Designing an antibody Fv against a Reinekea phosphatase

The binder covers a surface of a TIGR01244 family phosphatase from Reinekea where strands near the N-terminus meet a helix and neighbouring loops. Every structure and binding change here is computed, not measured.

Target: MSWTQIADNYFVSPQITLADVEEASRQGFDTIICNRPDAEDPGQPTFEEISAAATRAGMACIHIPMVNINISSAQVEALKPIVAEDKKVLAYCRSGRRSAVLFEATTQG

Starting Fv: VH: EVQLVESGGGLVQPGGSLRLSCAASGFTFSGYYSTWVRQAPGKGLEWVSVIIPGGNTNYADSVKGRFTISRHNSKNTLFLQMNSLRAEDTAVYYCARQTLSFKMDVWGQGTTVTVSS VL: DIQMTQSPSSLSASVGDRVTITCRASQSIDFLLNWYQQKPGKAPKLLIFAADNLFTGAPSRFSGSGSGTDFTLTISSLQPEDFATYYCQQDIFFTDYTFGQGTKLEIK

Folding the sequences together gives this model.
């Protein structure tokens, strides 16, 4: 529910729920990006659980895990093709900050 | 060089209006969060308003309904329209560039607004 | 609503001293805290972001630490040019920010 728009078609969020995946589909999102490694916090939905829900709702779901705010070139290269497709994206991690930083790296160098 | 320059401050009576401008050079405003922060005399910093890429806006409760932030991409300029001004709006007003990682890394020099009878 | 409380509100210290300024959030903000330096008559400058990341060009004598609710800015060896007011700022809510009330540092 706390989805922050950081570009025309790019939104970031804290950890999403399975209900949030359904809502993203209703709002016309095409792709969910998980920037959160599994098992960061107790009770955290796994990437597999979120991905299964996204697939059932007709969305792509991609894992680009980031353990901290420091960005690797591999993470940037994984995100660039997705950004280039100009589809509506919801990216998440614990707070959304890692997701925002990675997106910035693809657009500002 | 990346630079922000505010203008439009001045003396105004309570209930009056002013429009502040912030001209950007060395970067394109439309790709950033653009922010107004104010500082009353002898006081600390207070966030006022933000406009994000795509045009959505948000405001501090203290100014909501009275102030309007806008951006003119072709002029590379940020504005703050201030209506129904009150004495407590007296401050130096700074504009700031806010990166997509949400830190305010470039600030203008500020423009002074004085609301007084 | 997240309130940010800095301590102390002011202090005096000598060149070469180690100085510590604290910032406490009314609820957890994870590591999403920035520090700004403001000299008299000047705009603030970003010093530290994300609790402990030194901003480009900031002197290495500045460091930040903390997470959750308690954060610290440290100057390892105070210099004359460090006379300023320091502000912490939370940004966990991407479009709604709160600054601490400031800490004025005076050099003896």
């Amino acid at each position: 529910m706390s989805w922050t728009q950081i570009a025309d078609n790019y939104f970031v969020s804290p950890q999403i729920t399975l209900a949030d995946v359904e809502e993203a589909s209703r709002q016309g999102f095409d792709t969910i990006i998980c920037n959160r490694p599994d098992a960061e916090d107790p009770g955290q939905p796994t990437f597999e659980e979120i991905s299964a829900a996204a697939t059932r709702a007709g969305m792509a779901c991609i894992h680009i895990p980031m353990v901290n705010i420091n960005i690797s070139s591999a993470q940037v290269e994984a995100l660039k093709p997705i950004v280039a497709e100009d589809k509506k994206v919801l990216a998440y991690c614990r707070s959304g900050r890692r997701s925002a930083v990675l997106f910035e790296a693809t657009t500002q160098g | 060089e990346v630079q922000l320059v505010e203008s439009g401050g001045g003396l105004v009576q309570p209930g009056g209006s002013l429009r502040l401008s912030c001209a950007a050079s060395g970067f394109t405003f439309s790709g950033y969060y653009s922010t107004w922060v104010r500082q009353a005399p002898g006081k600390g910093l207070e966030w006022v308003s933000v406009i994000i890429p795509g045009g959505n806006t948000n405001y501090a409760d203290s100014v909501k309904g009275r102030f309007t932030i806008s951006r003119h991409n072709s002029k590379n300029t940020l504005f703050l329209q201030m209506n129904s001004l009150r004495a407590e709006d007296t401050a130096v007003y700074y504009c700031a560039r806010q990166t997509l990682s949400f830190k305010m890394d470039v600030w203008g020099q500020g423009t002074t607004v004085t609301v007084s009878s | 609503d997240i309130q940010m409380t800095q301590s102390p509100s002011s202090l005096s210290a000598s060149v070469g001293d180690r100085v510590t300024i604290t910032c406490r959030a009314s609820q957890s903000i994870d590591f999403l805290l920035n520090w700004y330096q403001q000299k008299p008559g000047k705009a603030p400058k970003l010093l530290i972001f994300a609790a402990d990341n030194l901003f480009t060009g900031a002197p290495s004598r500045f460091s930040g630490s903390g997470s959750g609710t308690d954060f610290t800015l440290t100057i390892s060896s105070l210099q004359p040019e460090d006379f300023a007011t320091y502000y912490c700022q939370q940004d966990i809510f991407f479009t709604d920010y709160t600054f601490g009330q400031g800490t004025k540092l005076e050099i003896k």

Numbering runs sequentially along each chain rather than by an antibody scheme. Binder residues are marked VH or VL, and unmarked residues belong to the target. Each round mutates the incumbent, the best design so far.

Round 1. Could VH G54M/F102D cost the binder some of its grip?

Result: No, the predicted grip tightens, and this variant becomes the incumbent. In CDR-H2, VH G54 has no steady contact, whereas methionine lies against Q5, I6 and A7. In CDR-H3, VH F102D gives up packing on R97 and A100, while VL F94 picks up A100. The new strand contact plausibly outweighs the loss, though the mutations are not tested separately.

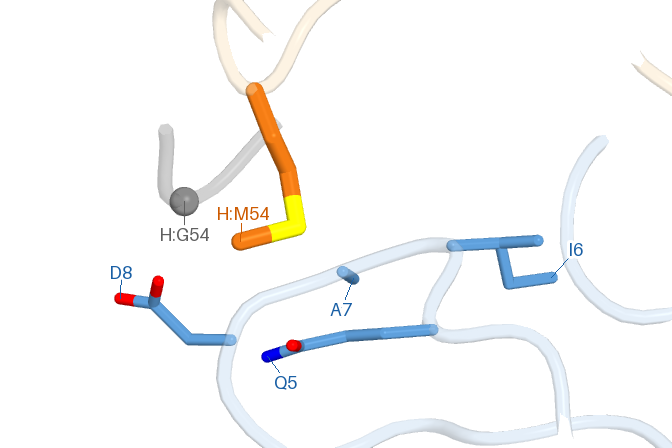
VH G54M beside Q5, I6, A7 and D8, with the old side chain gray, the new one orange and target residues blue. These views use one predicted model apiece and draw its polar contacts as dashes; some don't hold up in repeat predictions, and the text doesn't count them.

Round 2. Is VH L100V with VL D30F a good or bad idea for binding?

Result: Bad; predicted binding drops sharply, and no reliable complex emerges. VH L100 in CDR-H3 rests on A100 and E104, and VL D30 in CDR-L1 forms a salt bridge with R94. Valine has less reach and phenylalanine no charge, so either could be responsible.

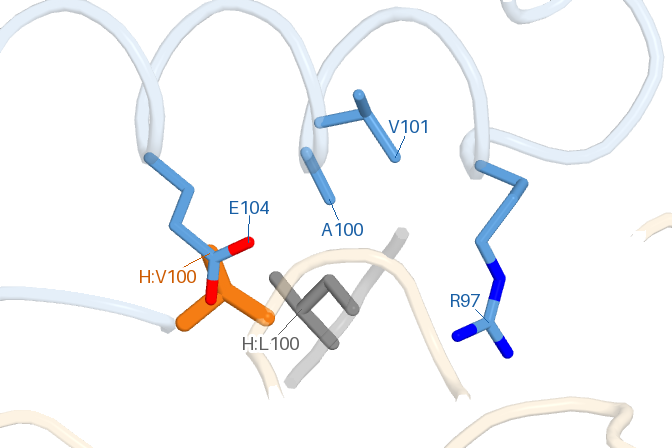
VH L100V near R97, A100, V101 and E104, overlaid on the earlier design's pose.

Round 3. Would the binder bind better or worse after VH D102G with VL L32D/F93H?

Result: Better, by prediction, and all three carry forward. VL L32 in CDR-L1 only packs against R97; aspartate keeps that contact and adds a salt bridge to it and a hydrogen bond to S95. VH G102 merely grazes R97, and VL position 93 has no steady contact either way.

Elsewhere, VH M54 gains D8, VH L100 gains I6, VL F49 gains I69, and VH K103 no longer holds its positive charge near R97. VH S101 loses packing on V101, and VL N53 its hydrogen bond to N70. Better charge matching around R97 is a likely, but unisolated, cause.

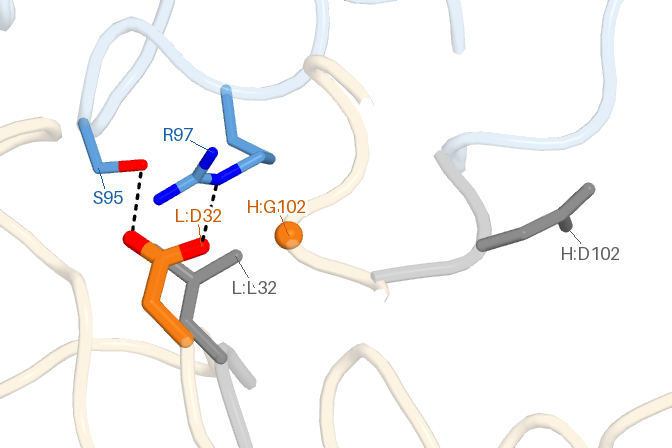
VL L32D and VH D102G with S95 and R97.

Round 4. Is the VL N53Y variant worse at binding than the incumbent?

Result: Yes, it is predicted to be worse. Asparagine in CDR-L2 touches I69; tyrosine touches both I69 and N70, but VH L100 loses I6. The larger ring may nudge the Fv away from a better fit.

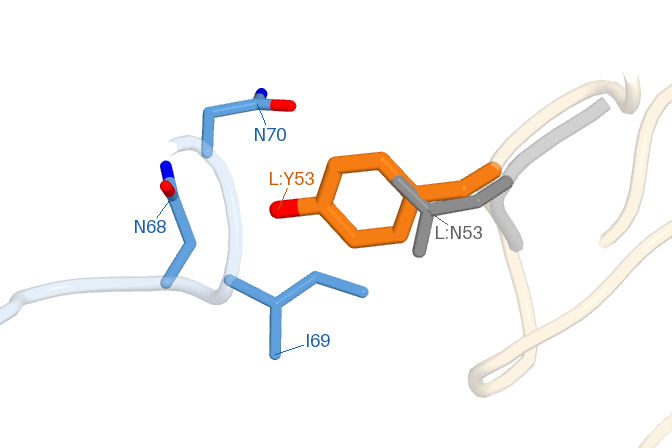
VL N53Y beside N68, I69 and N70.

Round 5. Evaluate VH L100Q: better binder, worse binder or equivalent?

Result: A far worse binder in the model, with no dependable docking. The leucine nestles against I6, A100 and E104 while its backbone hydrogen-bonds to R97 and E104. A polar amide probably suits this largely greasy spot poorly. Together with round 2, this suggests both hydrophobicity and reach matter.

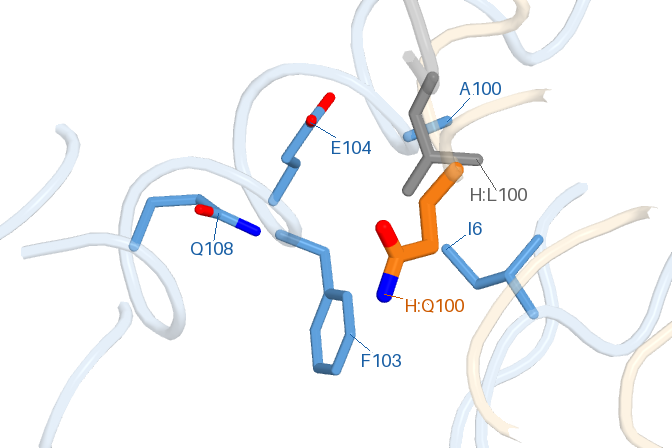
VH L100Q among I6, A100, F103, E104 and Q108.

Round 6. Could VH S101M with VL D32W loosen the binder's hold?

Result: Yes, the predicted hold loosens greatly, and the binding mode becomes uncertain. Tryptophan cannot supply the salt bridge from VL D32 to R97 and may crowd its S95 contact. Methionine also adds bulk where VH S101 just brushes R97, V101 and E104.

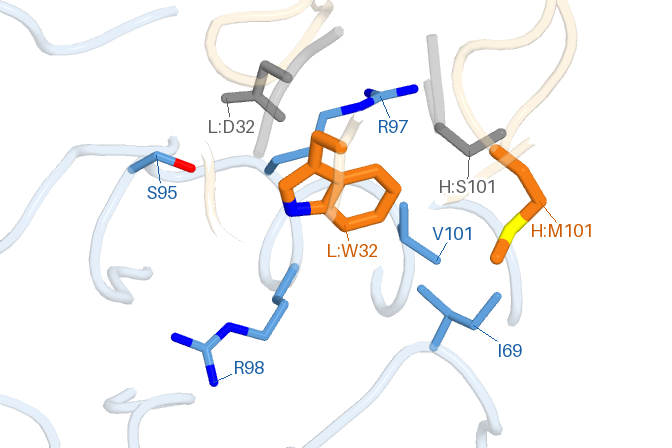
VL D32W and VH S101M near I69, S95, R97, R98 and V101.

Round 7. Is VL D30Q/F94T a good or bad idea for binding?

Result: Bad; expected affinity falls steeply, with no trustworthy placement. VL F94 in CDR-L3 fills a pocket lined by T4, V12, G96, R97 and A100, which threonine is probably too small to occupy. VL D30 pairs with R94 and hydrogen-bonds to S95, and glutamine removes its charge.

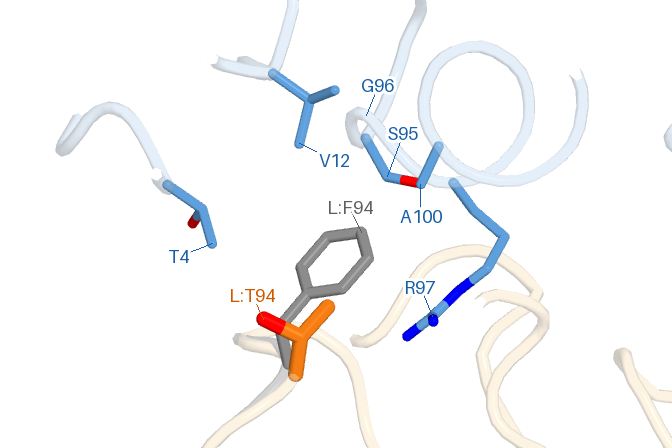
VL F94T near T4, V12, S95, G96, R97 and A100, overlaid on the earlier design's pose.

Round 8. Would the binder fare better or worse after VL F94Y?

Result: Far worse, the model predicts. Tyrosine still packs on T4, V12, R97 and A100, and it hydrogen-bonds to the backbone of G96 and R97. However, VL F49 and VL N53 both lose I69. Accommodating the hydroxyl may shift the light chain, so new hydrogen bonds need not mean a better interface.

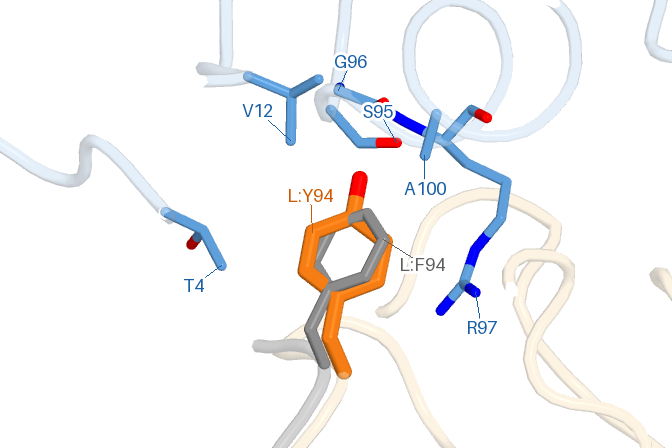
VL F94Y with T4, V12, S95, G96, R97 and A100.

Round 9. Does VL I92L/F94I bind worse than the incumbent?

Result: Yes, far worse by prediction, with no settled pose. Leucine reshapes the side chain that VL I92 lays against S95. Isoleucine at VL 94 stays hydrophobic but lacks the flat ring, hinting that the pocket needs shape as well as grease, though either mutation could contribute.

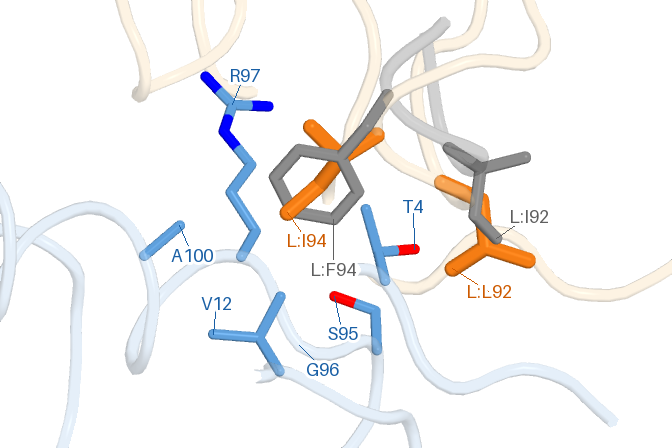
VL F94I and VL I92L near T4, V12, S95, G96, R97 and A100.

Round 10. Evaluate VL N53M/D91E: better, worse or equivalent?

Result: A much worse predicted binder, which the model cannot place with confidence. VL D91 in CDR-L3 holds R97 through a salt bridge and a backbone hydrogen bond. Glutamate keeps the charge but may overreach, and methionine alters the VL N53 contact with I69.

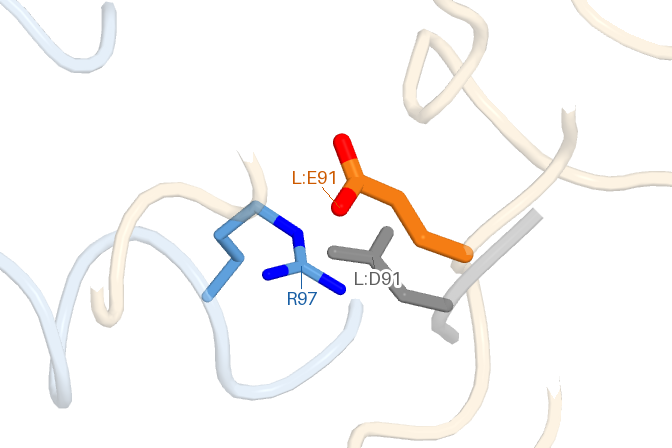
VL D91E beside R97.

Round 11. Could VH P53N with VL F55H weaken the binder's grip?

Result: No, the modelled grip strengthens, giving a new incumbent. VH P53 has no steady contact, but asparagine packs on I6 and hydrogen-bonds to its backbone, as an amide can along a strand's edge. VH M54 also packs on I6, while VL D30 loses its hydrogen bond to S95. VL position 55 makes no steady contact before or after, so the asparagine is the likelier contributor.

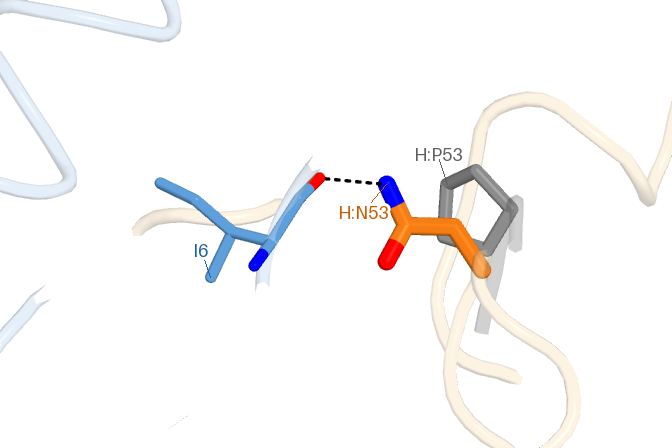
VH P53N beside I6.

Round 12. Is VH Y33R/S101D a good or bad idea for binding?

Result: Bad; computed binding falls heavily, leaving no credible complex. VH Y33 in CDR-H1 skims T4 and I6, and VH S101 skims R97, V101 and E104. Such light contacts explain little, though arginine would bring charge near the hydrophobic I6, and aspartate might repel E104.

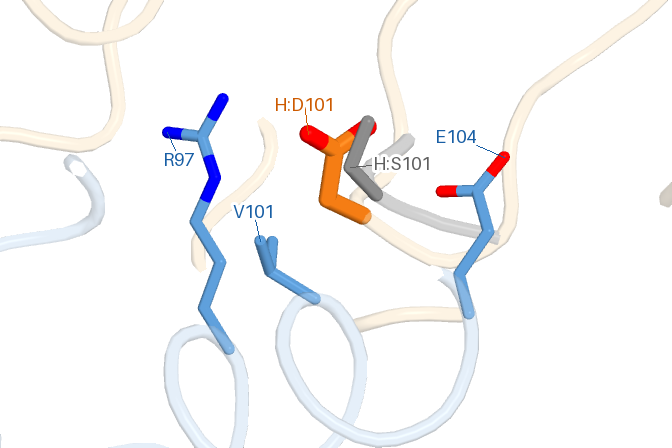
VH S101D near R97, V101 and E104.

Round 13. Would the binder bind better or worse after VH I52T?

Result: Better, according to the prediction, so the threonine joins the incumbent. In CDR-H2, isoleucine only grazes Q5, and threonine has no steady target contact. The contacts do not explain this gain.

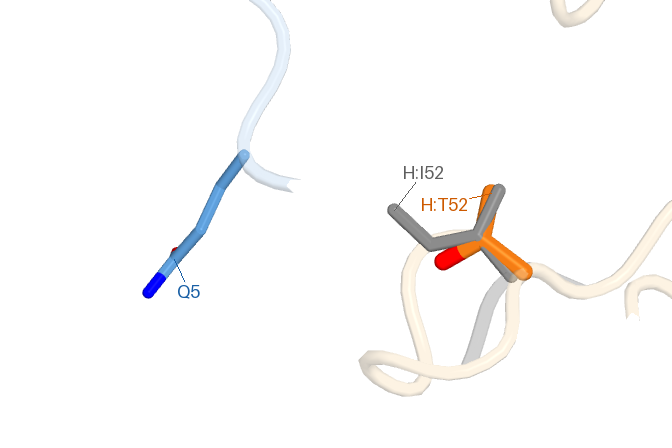
VH I52T near Q5.

Round 14. Is the VL I92P variant worse at binding than the incumbent?

Result: Yes, predicted to be far worse, with no convincing docked structure. Isoleucine packs on S95. Proline shortens that reach and constrains the backbone, probably disturbing the loop that presents VL D91 and VL F94.

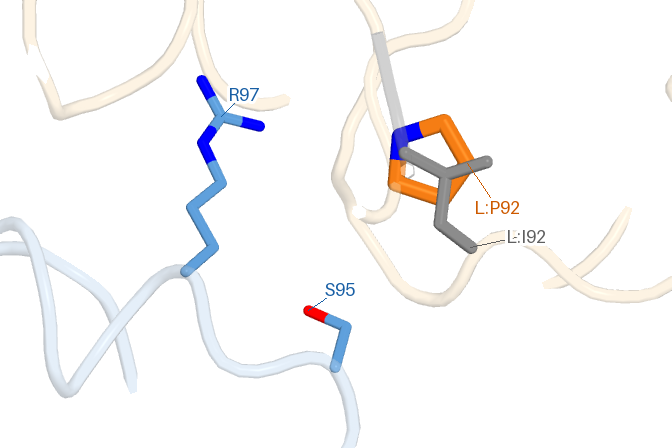
VL I92P near S95 and R97.

Round 15. Evaluate VL N53Y/D91F: better, worse or equivalent?

Result: A worse binder, as modelled. Tyrosine again adds N70 to its I69 contact. Phenylalanine keeps the backbone hydrogen bond to R97 but trades the salt bridge for packing. VH L100 gains F103 while losing I6 and its backbone bond to R97; VH S101 makes such a bond instead and packs on V101. Since VL N53Y alone is unfavorable in round 4, the cost of the missing salt bridge is unclear.

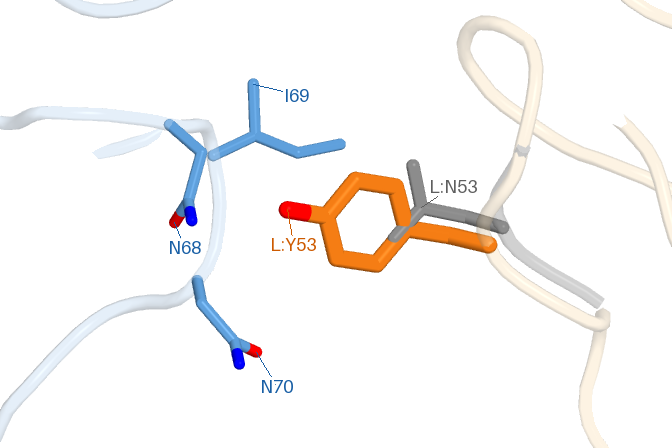
VL N53Y with N68, I69 and N70.

Round 16. Could VL D30S/F94N cost the binder some of its hold?

Result: Yes, a great deal by prediction, and the pose is left unresolved. Serine forfeits the salt bridge to R94, and asparagine puts a small polar group where phenylalanine fills the pocket. As in round 7, the two effects cannot be separated.

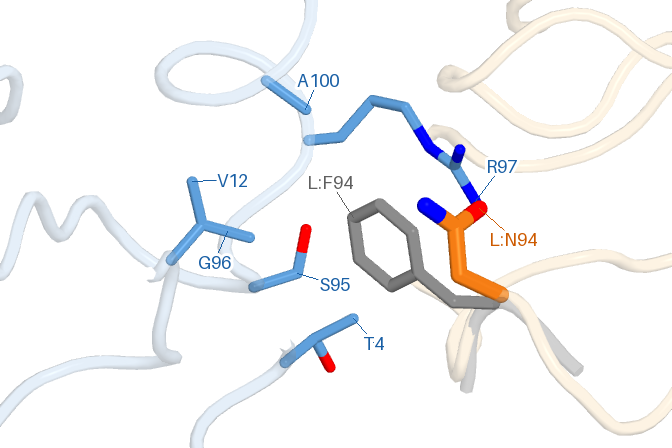
VL F94N near T4, V12, S95, G96, R97 and A100, overlaid on the earlier design's pose.

The best design is the round 13 incumbent, carrying VH I52T/P53N/G54M/F102G and VL L32D/F55H/F93H. It is predicted to bind far better than the starting Fv, with a confidently modelled interface.

Final Fv: VH: EVQLVESGGGLVQPGGSLRLSCAASGFTFSGYYSTWVRQAPGKGLEWVSVITNMGNTNYADSVKGRFTISRHNSKNTLFLQMNSLRAEDTAVYYCARQTLSGKMDVWGQGTTVTVSS VL: DIQMTQSPSSLSASVGDRVTITCRASQSIDFDLNWYQQKPGKAPKLLIFAADNLHTGAPSRFSGSGSGTDFTLTISSLQPEDFATYYCQQDIHFTDYTFGQGTKLEIK

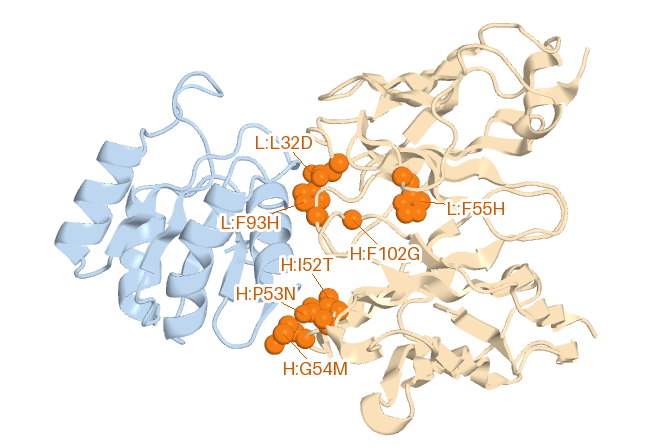
The final complex, with the target pale blue, the binder pale orange and side chains that differ from the start as orange spheres.

Against this target, the predictions favor aspartates facing the arginines: VL D32 and VL D91 at R97, and VL D30 at R94, although none is tested alone. They favor phenylalanine at VL 94 in the pocket by T4, V12 and A100, leucine at VH 100 against I6, A100 and E104, and isoleucine at VL 92 on S95. Along the Q5 to A7 strand, they favor methionine at VH 54 for packing and asparagine at VH 53 for a backbone hydrogen bond, with threonine at VH 52. VL F31, VL F49, VL A50 and VL N53 cover I69.

The predictions argue against even an added hydroxyl at VL 94, glutamine at VH 100, proline at VL 92 and tyrosine at VL 53. On weaker evidence from paired mutations, they also discourage removing the aspartates' charges or putting bulk or charge at VH 101.